# Design review of a minibinder against a PTS EIIA type-4 domain

The binder covered a compact surface on a bacterial PTS EIIA type-4 domain-containing protein, made up of part of a helix, the loops on either side and a short stretch of strand. Polar and nonpolar side chains lay side by side there. All the structures and binding effects described here were computed, and none was measured.

Target sequence: MVRVVVVAHDDLASHFLKSAEELLGTMEGVYARDFTRRQSTGELVDELGKLVDLSGGDDVFILTDFLGGSPCNCACHFIAKNNVWIISGVNLPMLIEIMMKKDKMPPAELCEVVIKAARDSIADVCAKFLEGVGARADETKGAS

Starting binder sequence: FVTEEEAEDPELAQAIQIARIAAEAIVPDADPKEDLLIAVEELEDGGLLLKIDIKHGGFDKTYISKIKNSIDLKEAFRKIKNDYEEYLKEEEEQ

Here is the predicted structure of the unmutated complex.
Amino acid sequence: MVRVVVVAHDDLASHFLKSAEELLGTMEGVYARDFTRRQSTGELVDELGKLVDLSGGDDVFILTDFLGGSPCNCACHFIAKNNVWIISGVNLPMLIEIMMKKDKMPPAELCEVVIKAARDSIADVCAKFLEGVGARADETKGAS
Amino acid sequence: FVTEEEAEDPELAQAIQIARIAAEAIVPDADPKEDLLIAVEELEDGGLLLKIDIKHGGFDKTYISKIKNSIDLKEAFRKIKNDYEEYLKEEEEQ
């Protein structure tokens, strides 16, 4: 079973899981680690290592809040492990997508699908309306 | 090759930082500025050439790897980790 670990500053990781649970119901194989200013990065690395070891060789996806932050840097300690995958920039669409699809495809494909879902959810909403008008015109020109 | 100090492209600087963190995880007692030299070179096919020089204690190795995806990166660091662990075992036996 693929494991998902959300790692973020303060209580963001816990609240991401809480919000996703409200939307999806009970979730299995998902964990949160909140990184507070009172913790050392060494302590966070040790906690992540325990979660990675408990996977028993199953794939572990570590979702972090942003690239270059301490949660992400701590996760990068595990790059040499074949079963650890690291994605930064977590949002609710990312977490929802990974929880729905994590045991249905190979991890490299899952990584691509999840990142695309996260990126597609980020939009200038007014520009999205304008794209709909322009895209419809372009597509019907080729087909019709 | 472009080092961290020479990198003007934020994406190259971030790639070097990621590689530095992974190398420091393998050789935790190394001086990150003196013992671990990391550089990259962009390839015409869209990949990166990653160079890692490690000079710590009796361990003195240079690694050059072509990185086109996450699997390539994992394999590159797995080799470094295995080599360094073997070196430590040999040092302990002496």
């Amino acid at each position: 079973m693929v494991r998902v670990v959300v790692v973020a500053h303060d209580d963001l990781a816990s609240h991401f899981l809480k919000s996703a649970e409200e939307l999806l119901g009970t979730m299995e194989g998902v964990y949160a680690r909140d990184f507070t200013r009172r913790q050392s990065t060494g302590e966070l690395v040790d906690e992540l290592g325990k979660l990675v070891d408990l996977s028993g060789g199953d794939d572990v996806f570590i979702l972090t809040d942003f690239l270059g932050g301490s949660p992400c840097n701590c996760a990068c300690h595990f790059i040499a492990k074949n079963n650890v995958w690291i994605i930064s920039g977590v949002n609710l669409p990312m977490l929802i997508e990974i929880m729905m699809k994590k045991d249905k495809m190979p991890p490299a494909e899952l990584c691509e699908v999840v990142i695309k879902a996260a990126r597609d959810s980020i939009a200038d909403v007014c520009a999205k309306f304008l794209e709909g008008v322009g895209a419809r015109a372009d597509e019907t020109k080729g087909a019709s | 090759f472009v080092t961290e100090e020479e990198a003007e492209d934020p994406e190259l600087a971030q790639a070097i930082q990621i590689a530095r963190i992974a190398a420091e995880a393998i050789v935790p007692d190394a001086d990150p500025k003196e013992d671990l030299l990391i550089a990259v070179e962009e390839l015409e096919d869209g990949g990166l050439l990653l160079k890692i020089d490690i000079k710590h204690g009796g361990f003195d190795k240079t690694y050059i790897s072509k990185i086109k995806n996450s699997i390539d990166l994992k394999e590159a660091f797995r080799k470094i980790k295995n080599d360094y662990e073997e070196y430590l075992k040999e040092e302990e036996e002496q």

The 94-residue minibinder met this surface with two helices. From its first helix, Q14 lay against target L67, I21 against target N73 and C76, A22 against target I79, and A25 against target H77. From its second, L73 touched target I79 and F77 covered target A80. Binder K74 hydrogen-bonded to the backbone of target K81 and V84, and binder R78 to target N82. The binder's own K81 sat close to the like charge of target K81.

## 1. S70R+R78M

This pair of second-helix substitutions was predicted to be harmless, with no gain over the starting design. Binder S70 had only grazed target W85, whereas R78 had made a hydrogen bond to target N82 that methionine could not reproduce. The variant could not be placed reliably on the target, so its contacts did not explain the tolerance. The starting design remained the running best.

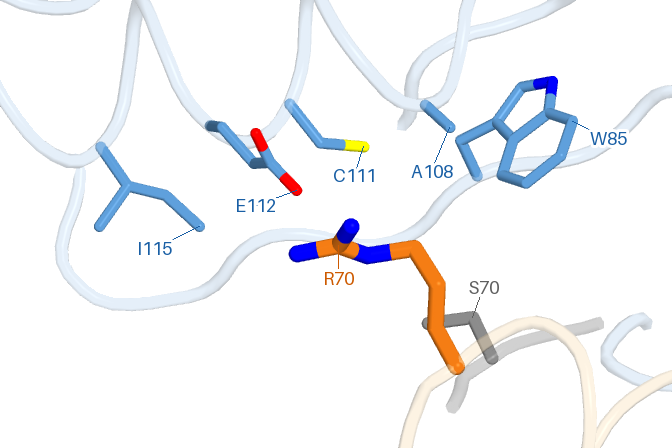
S70R is shown with target W85, A108, C111, E112 and I115, the old side chain in gray, the new one in orange and the target residues in blue. Throughout, dashed lines are the polar contacts of just the one model drawn; some don't hold up in repeat predictions, and the text doesn't count them.

## 2. A25G

A25G was predicted to be harmful and was dropped. The first-helix alanine had rested against target H77, and the glycine variant had no dependable binding pose. Glycine removes a methyl group and loosens a helix, and either effect may have mattered alongside the starting design's neighboring residues.

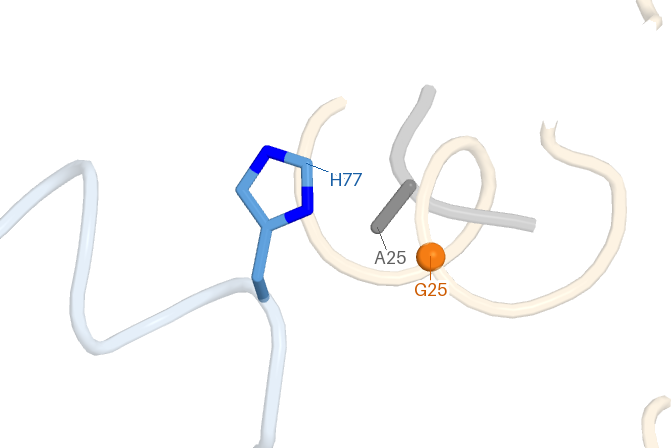
A25G is shown beside target H77.

## 3. K74A+R78K

Together, K74A and R78K were predicted to be harmful. Binder K74 had reached from the second helix to the backbone of target K81 and V84 while leaning on target W85, and R78 had engaged target N82. An alanine side chain cannot form hydrogen bonds, and lysine keeps arginine's charge without its broad hydrogen-bonding head. Weaker polar anchoring was a plausible cause, although the new contacts were uncertain and neither substitution was tested alone.

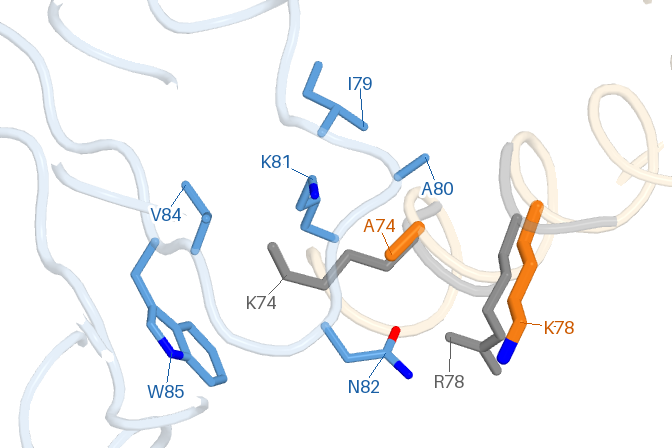
K74A+R78K is shown with target I79, A80, K81, N82, V84 and W85.

## 4. L73R+R78W

The predicted effect of L73R+R78W was harmful. In the second helix, a charged arginine replaced the leucine that had touched nonpolar target I79, and a bulky ring replaced the arginine bonded to target N82. Either mismatch could have been responsible, but no trustworthy pose emerged to distinguish them.

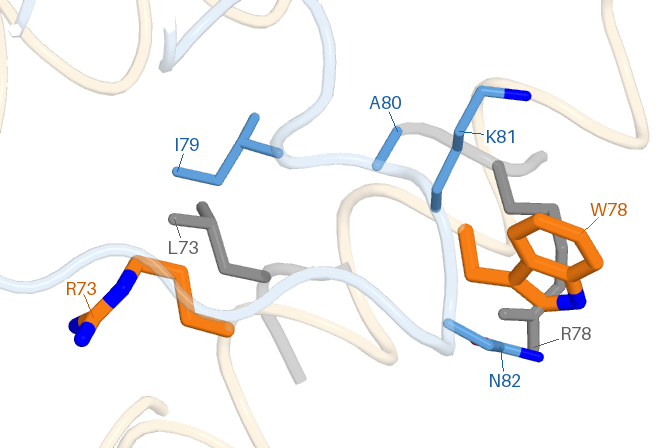
L73R+R78W appears alongside target I79, A80, K81 and N82.

## 5. Q17N+I21N

Q17N+I21N was predicted to be helpful and became the running best. These binder positions lay a turn apart on the first helix. Q17 had scarcely reached target N73, whereas the shorter N17 formed a hydrogen bond with it. N21 stayed against target N73 but gave up isoleucine's contact with target C76. Elsewhere, binder K74 gained a contact with target I79. Small amides appeared to suit the target's asparagine, though this variant could not divide the credit between them.

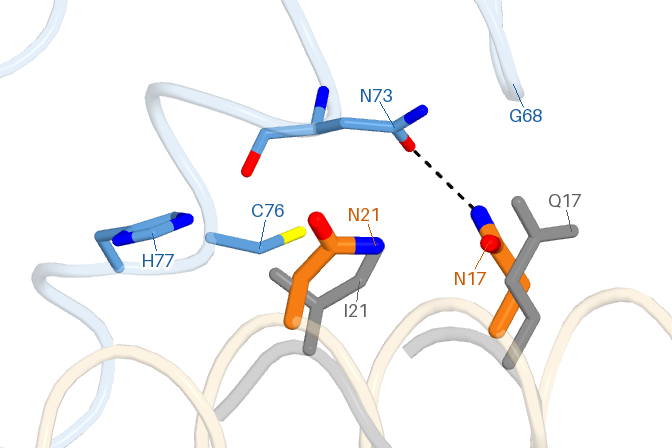
Q17N+I21N is shown with target G68, N73, C76 and H77.

## 6. N21L+L73F

Against the new running best, N21L+L73F was predicted to be very harmful. Leucine removed the binder's amide next to target N73, while phenylalanine put a larger, rigid ring where L73 had met target I79. Lost polarity and crowding were both possible causes, and the variant's placement was too uncertain to confirm either.

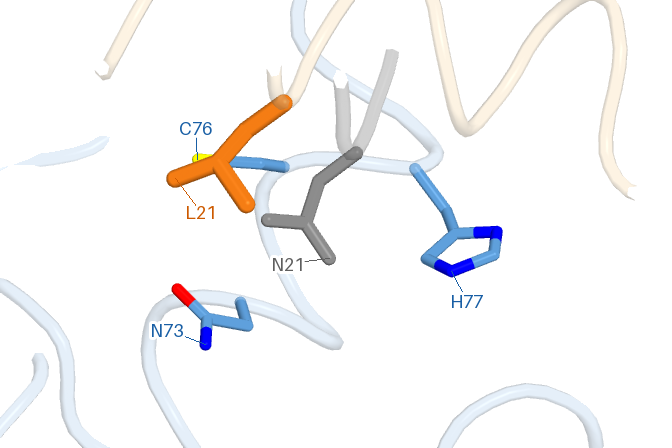
N21L is shown near target N73, C76 and H77.

## 7. N17Y+L73I

A strongly harmful effect was predicted for N17Y+L73I. Binder N17 had hydrogen-bonded to target N73, and tyrosine carries its polar group much farther out on a bulky ring. Isoleucine kept binder position 73 nonpolar, as suited target I79, but branches closer to the backbone than leucine. With no reliable pose, poor shape at one or both positions remained an inference.

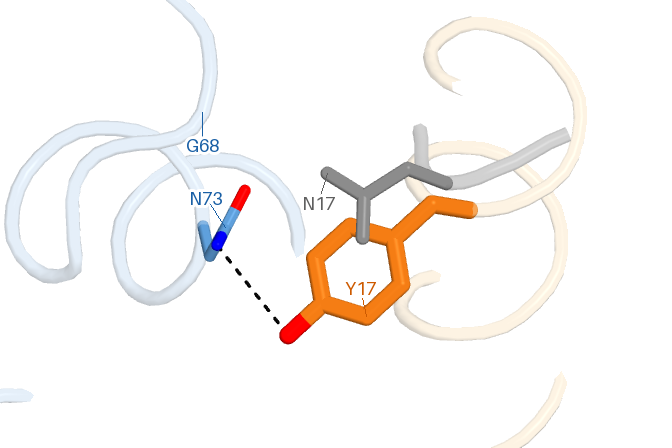
N17Y is shown with target G68 and N73.

## 8. E93N

E93N was predicted to be harmless but brought no advantage, so it was not kept. The position lay at the far end of the binder's second helix, where neither glutamate nor asparagine made lasting contact with the target.

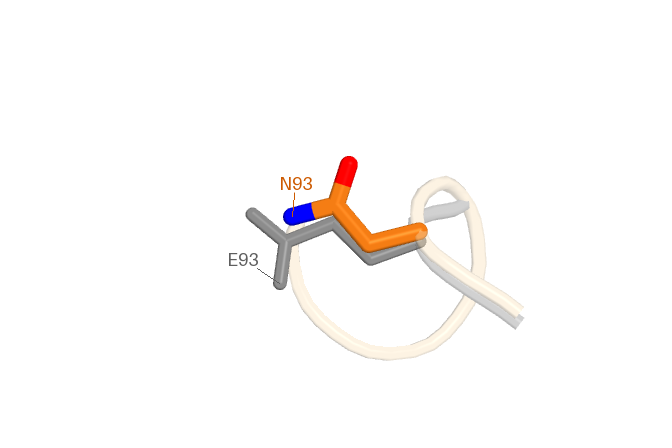
E93N is shown with no target residue near enough to draw.

## 9. A22N+R78E

The combination A22N+R78E was predicted to be very harmful. Binder A22 had offered a small nonpolar surface to target I79, and asparagine added both bulk and polarity. Glutamate reversed the charge at binder position 78 and removed the hydrogen-bond donor that had faced target N82. Either could have disturbed the fit to this loop, but the new contacts could not be established.

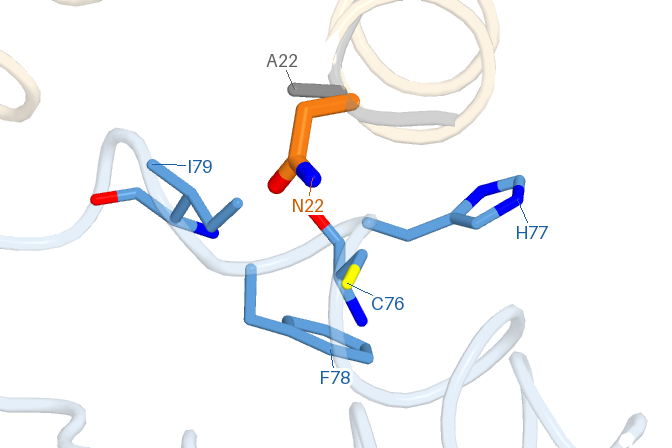
A22N is shown with target C76, H77, F78 and I79, with the variant laid onto the earlier design's pose.

## 10. N17M

On its own, N17M was predicted to be harmful. The binder's methionine still lay against target N73, but the hydrogen bond made by asparagine was gone. This suggested that position 17 earned its place through a polar interaction, which simple contact did not replace.

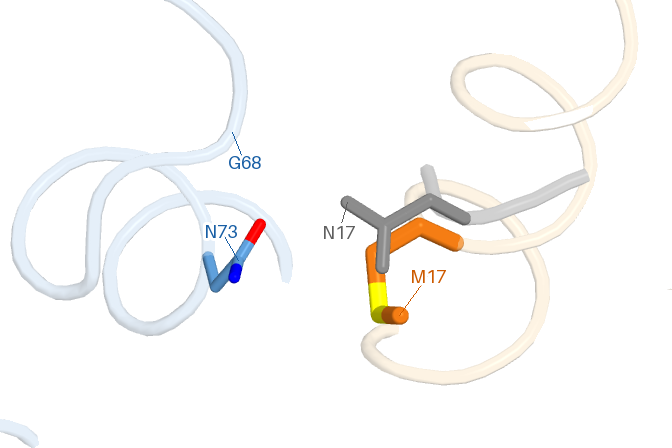
N17M appears beside target G68 and N73.

## 11. A25G

This time A25G was predicted to be very helpful, and it joined Q17N+I21N in the running best. Alanine had pressed against target H77, whereas glycine only brushed it. On the second helix, binder K81 gained contact with target A80, and binder K74 stopped packing against target I79.

The same substitution had been harmful in the prediction for variant 2, which differed only at binder positions 17 and 21. Removing the methyl group may have let the binder settle more favorably once the asparagines faced target N73. The contacts did not establish that mechanism, but the value of glycine clearly depended on its neighbors.

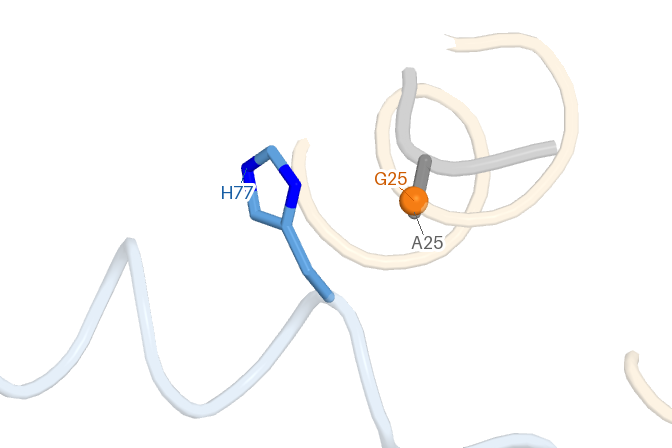
A25G is shown next to target H77.

## 12. F77M+K81A

F77M+K81A was predicted to be helpful, and both second-helix substitutions were carried forward. Binder F77 had covered target A80, while the more flexible methionine reached target I79 as well. Alanine at binder position 81 kept only a faint touch on target A80, but removed the positive charge near target K81. Better nonpolar fit, less repulsion or both could have produced the gain.

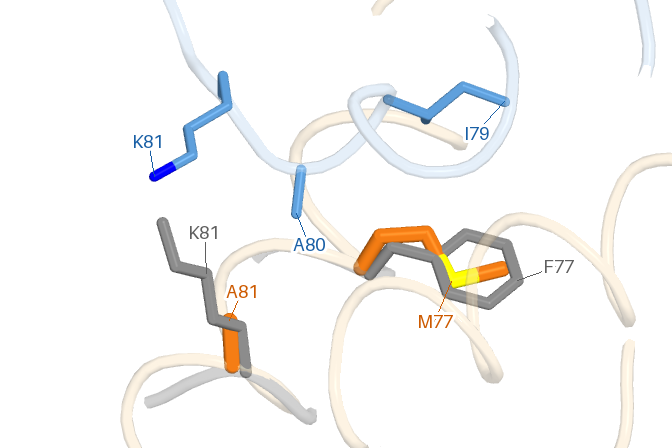
F77M+K81A is shown with target I79, A80 and K81.

## 13. E8K+E91L

Predicted to be harmless, E8K+E91L left the running best unchanged. Binder position 8 sat in a loop and position 91 late in the second helix. Neither held a steady contact with the target before or after, which probably explained why altering their charges mattered so little.

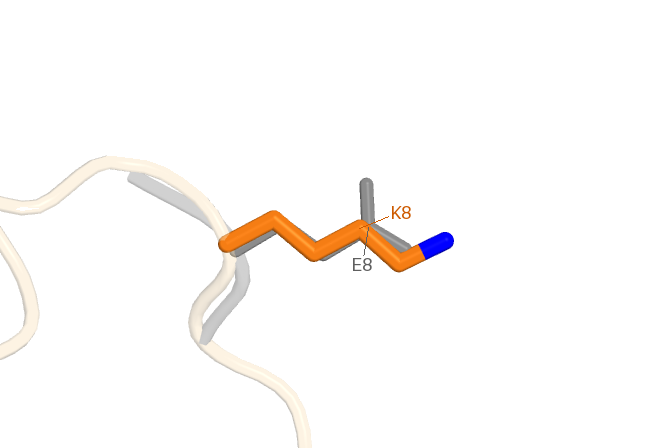
E8K is shown with no target residue within drawing distance.

## 14. A22L+R78Q

A22L+R78Q was predicted to be severely harmful. Leucine kept binder position 22 nonpolar but needed more room than the alanine that had fitted against target I79. Glutamine was shorter than the arginine bonded to target N82, and uncharged. No convincing pose was found, so crowding and lost reach both remained possible.

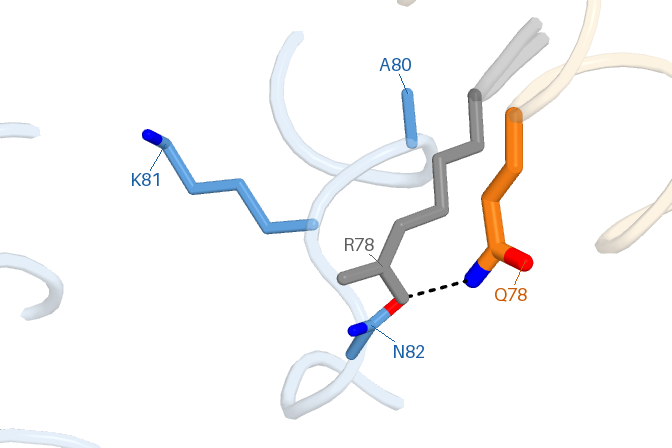
R78Q is shown near target A80, K81 and N82.

## 15. D53E+E93N

The prediction for D53E+E93N was a harmless change without benefit, and it was not retained. Binder position 53, on the second strand, kept its negative charge. Like position 93, it had no persistent contact with the target in either form.

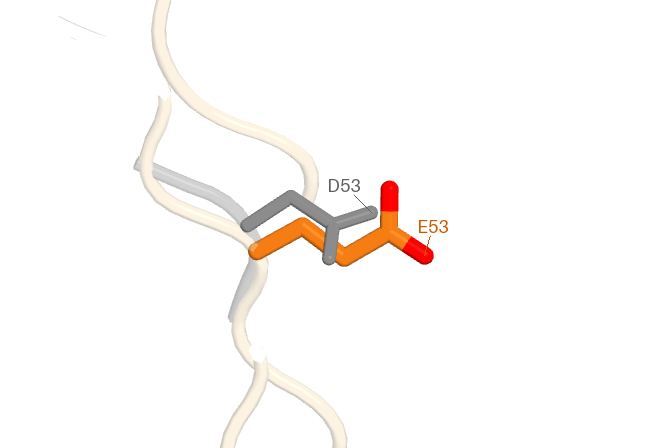
D53E is shown with no target residue close enough to include.

## 16. N21I

Restoring the original isoleucine with N21I was predicted to be very harmful. In the running best, binder N21 lay against target N73 and H77. Isoleucine kept those contacts and added target C76, yet binder N17 lost its hydrogen bond to target N73, and binder K74 lost its bond to the backbone of target I79. The branched nonpolar side chain probably shifted the interface enough to spoil polar interactions on both helices. This single substitution showed the value of N21 in this setting, and that extra packing could accompany a poorer design.

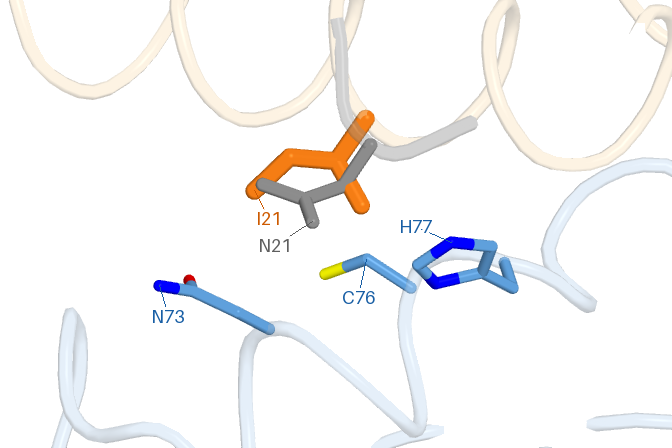
N21I is shown with target N73, C76 and H77.

## 17. A22Y+R78Y

A very harmful outcome was predicted for A22Y+R78Y. Aromatic rings replaced both the binder's alanine against target I79 and its arginine bonded to target N82, and the resulting pose was unreliable. Every enlargement of position 22 fared very badly, consistent with limited space there. Each also came with a substitution of R78, however, so the blame could not be assigned to position 22 alone.

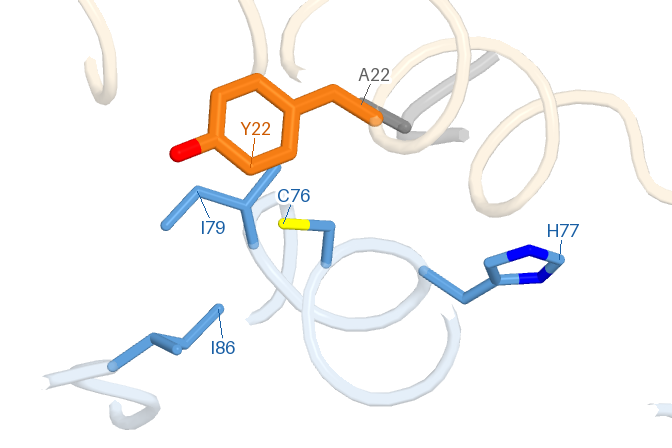
A22Y appears with target C76, H77, I79 and I86.

## The final design and what the target favored

The overall best was variant 12, carrying Q17N+I21N+A25G+F77M+K81A. It was predicted to be far better than the starting design, and its interface was modelled with confidence.

Final binder sequence: FVTEEEAEDPELAQAINIARNAAEGIVPDADPKEDLLIAVEELEDGGLLLKIDIKHGGFDKTYISKIKNSIDLKEAMRKIANDYEEYLKEEEEQ

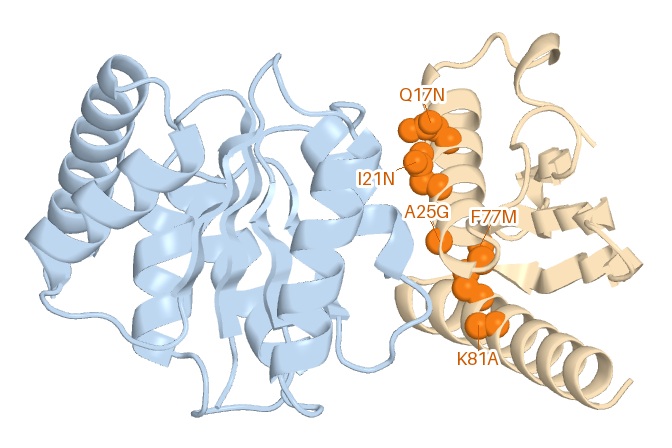
The whole final complex is shown with the target in pale blue, the binder in pale orange and the side chains that differ from the start as orange spheres.

On the binder's first helix, the predictions favored small amides facing target N73, with N17 supplying a hydrogen bond and N21 lying against target N73 and H77. Nonpolar replacements at either position were unfavorable even when they preserved contact. Glycine was favored at binder position 25, beside target H77, but only with those asparagines in place. Binder Q14 and I18 completed this side against target L67 and C76, respectively, and were never varied.

Around target I79 and A80, the favored design presented nonpolar side chains: a small A22, along with I26, L73 and a flexible M77. It also carried an uncharged A81 in place of the lysine near target K81. Binder I71 covered target W85, while the long, positively charged K74 and R78 bonded to the target backbone and to target N82, respectively. The evidence here came from contacts and paired substitutions, so individual preferences were less certain, and R78 was once replaced without a predicted cost.

Overall, the predictions favored keeping these hydrogen bonds, avoiding extra bulk at binder position 22 and charge or altered shape at position 73, and keeping positive charge at binder position 81 out of the design. Substitutions away from the interface offered no predicted gain.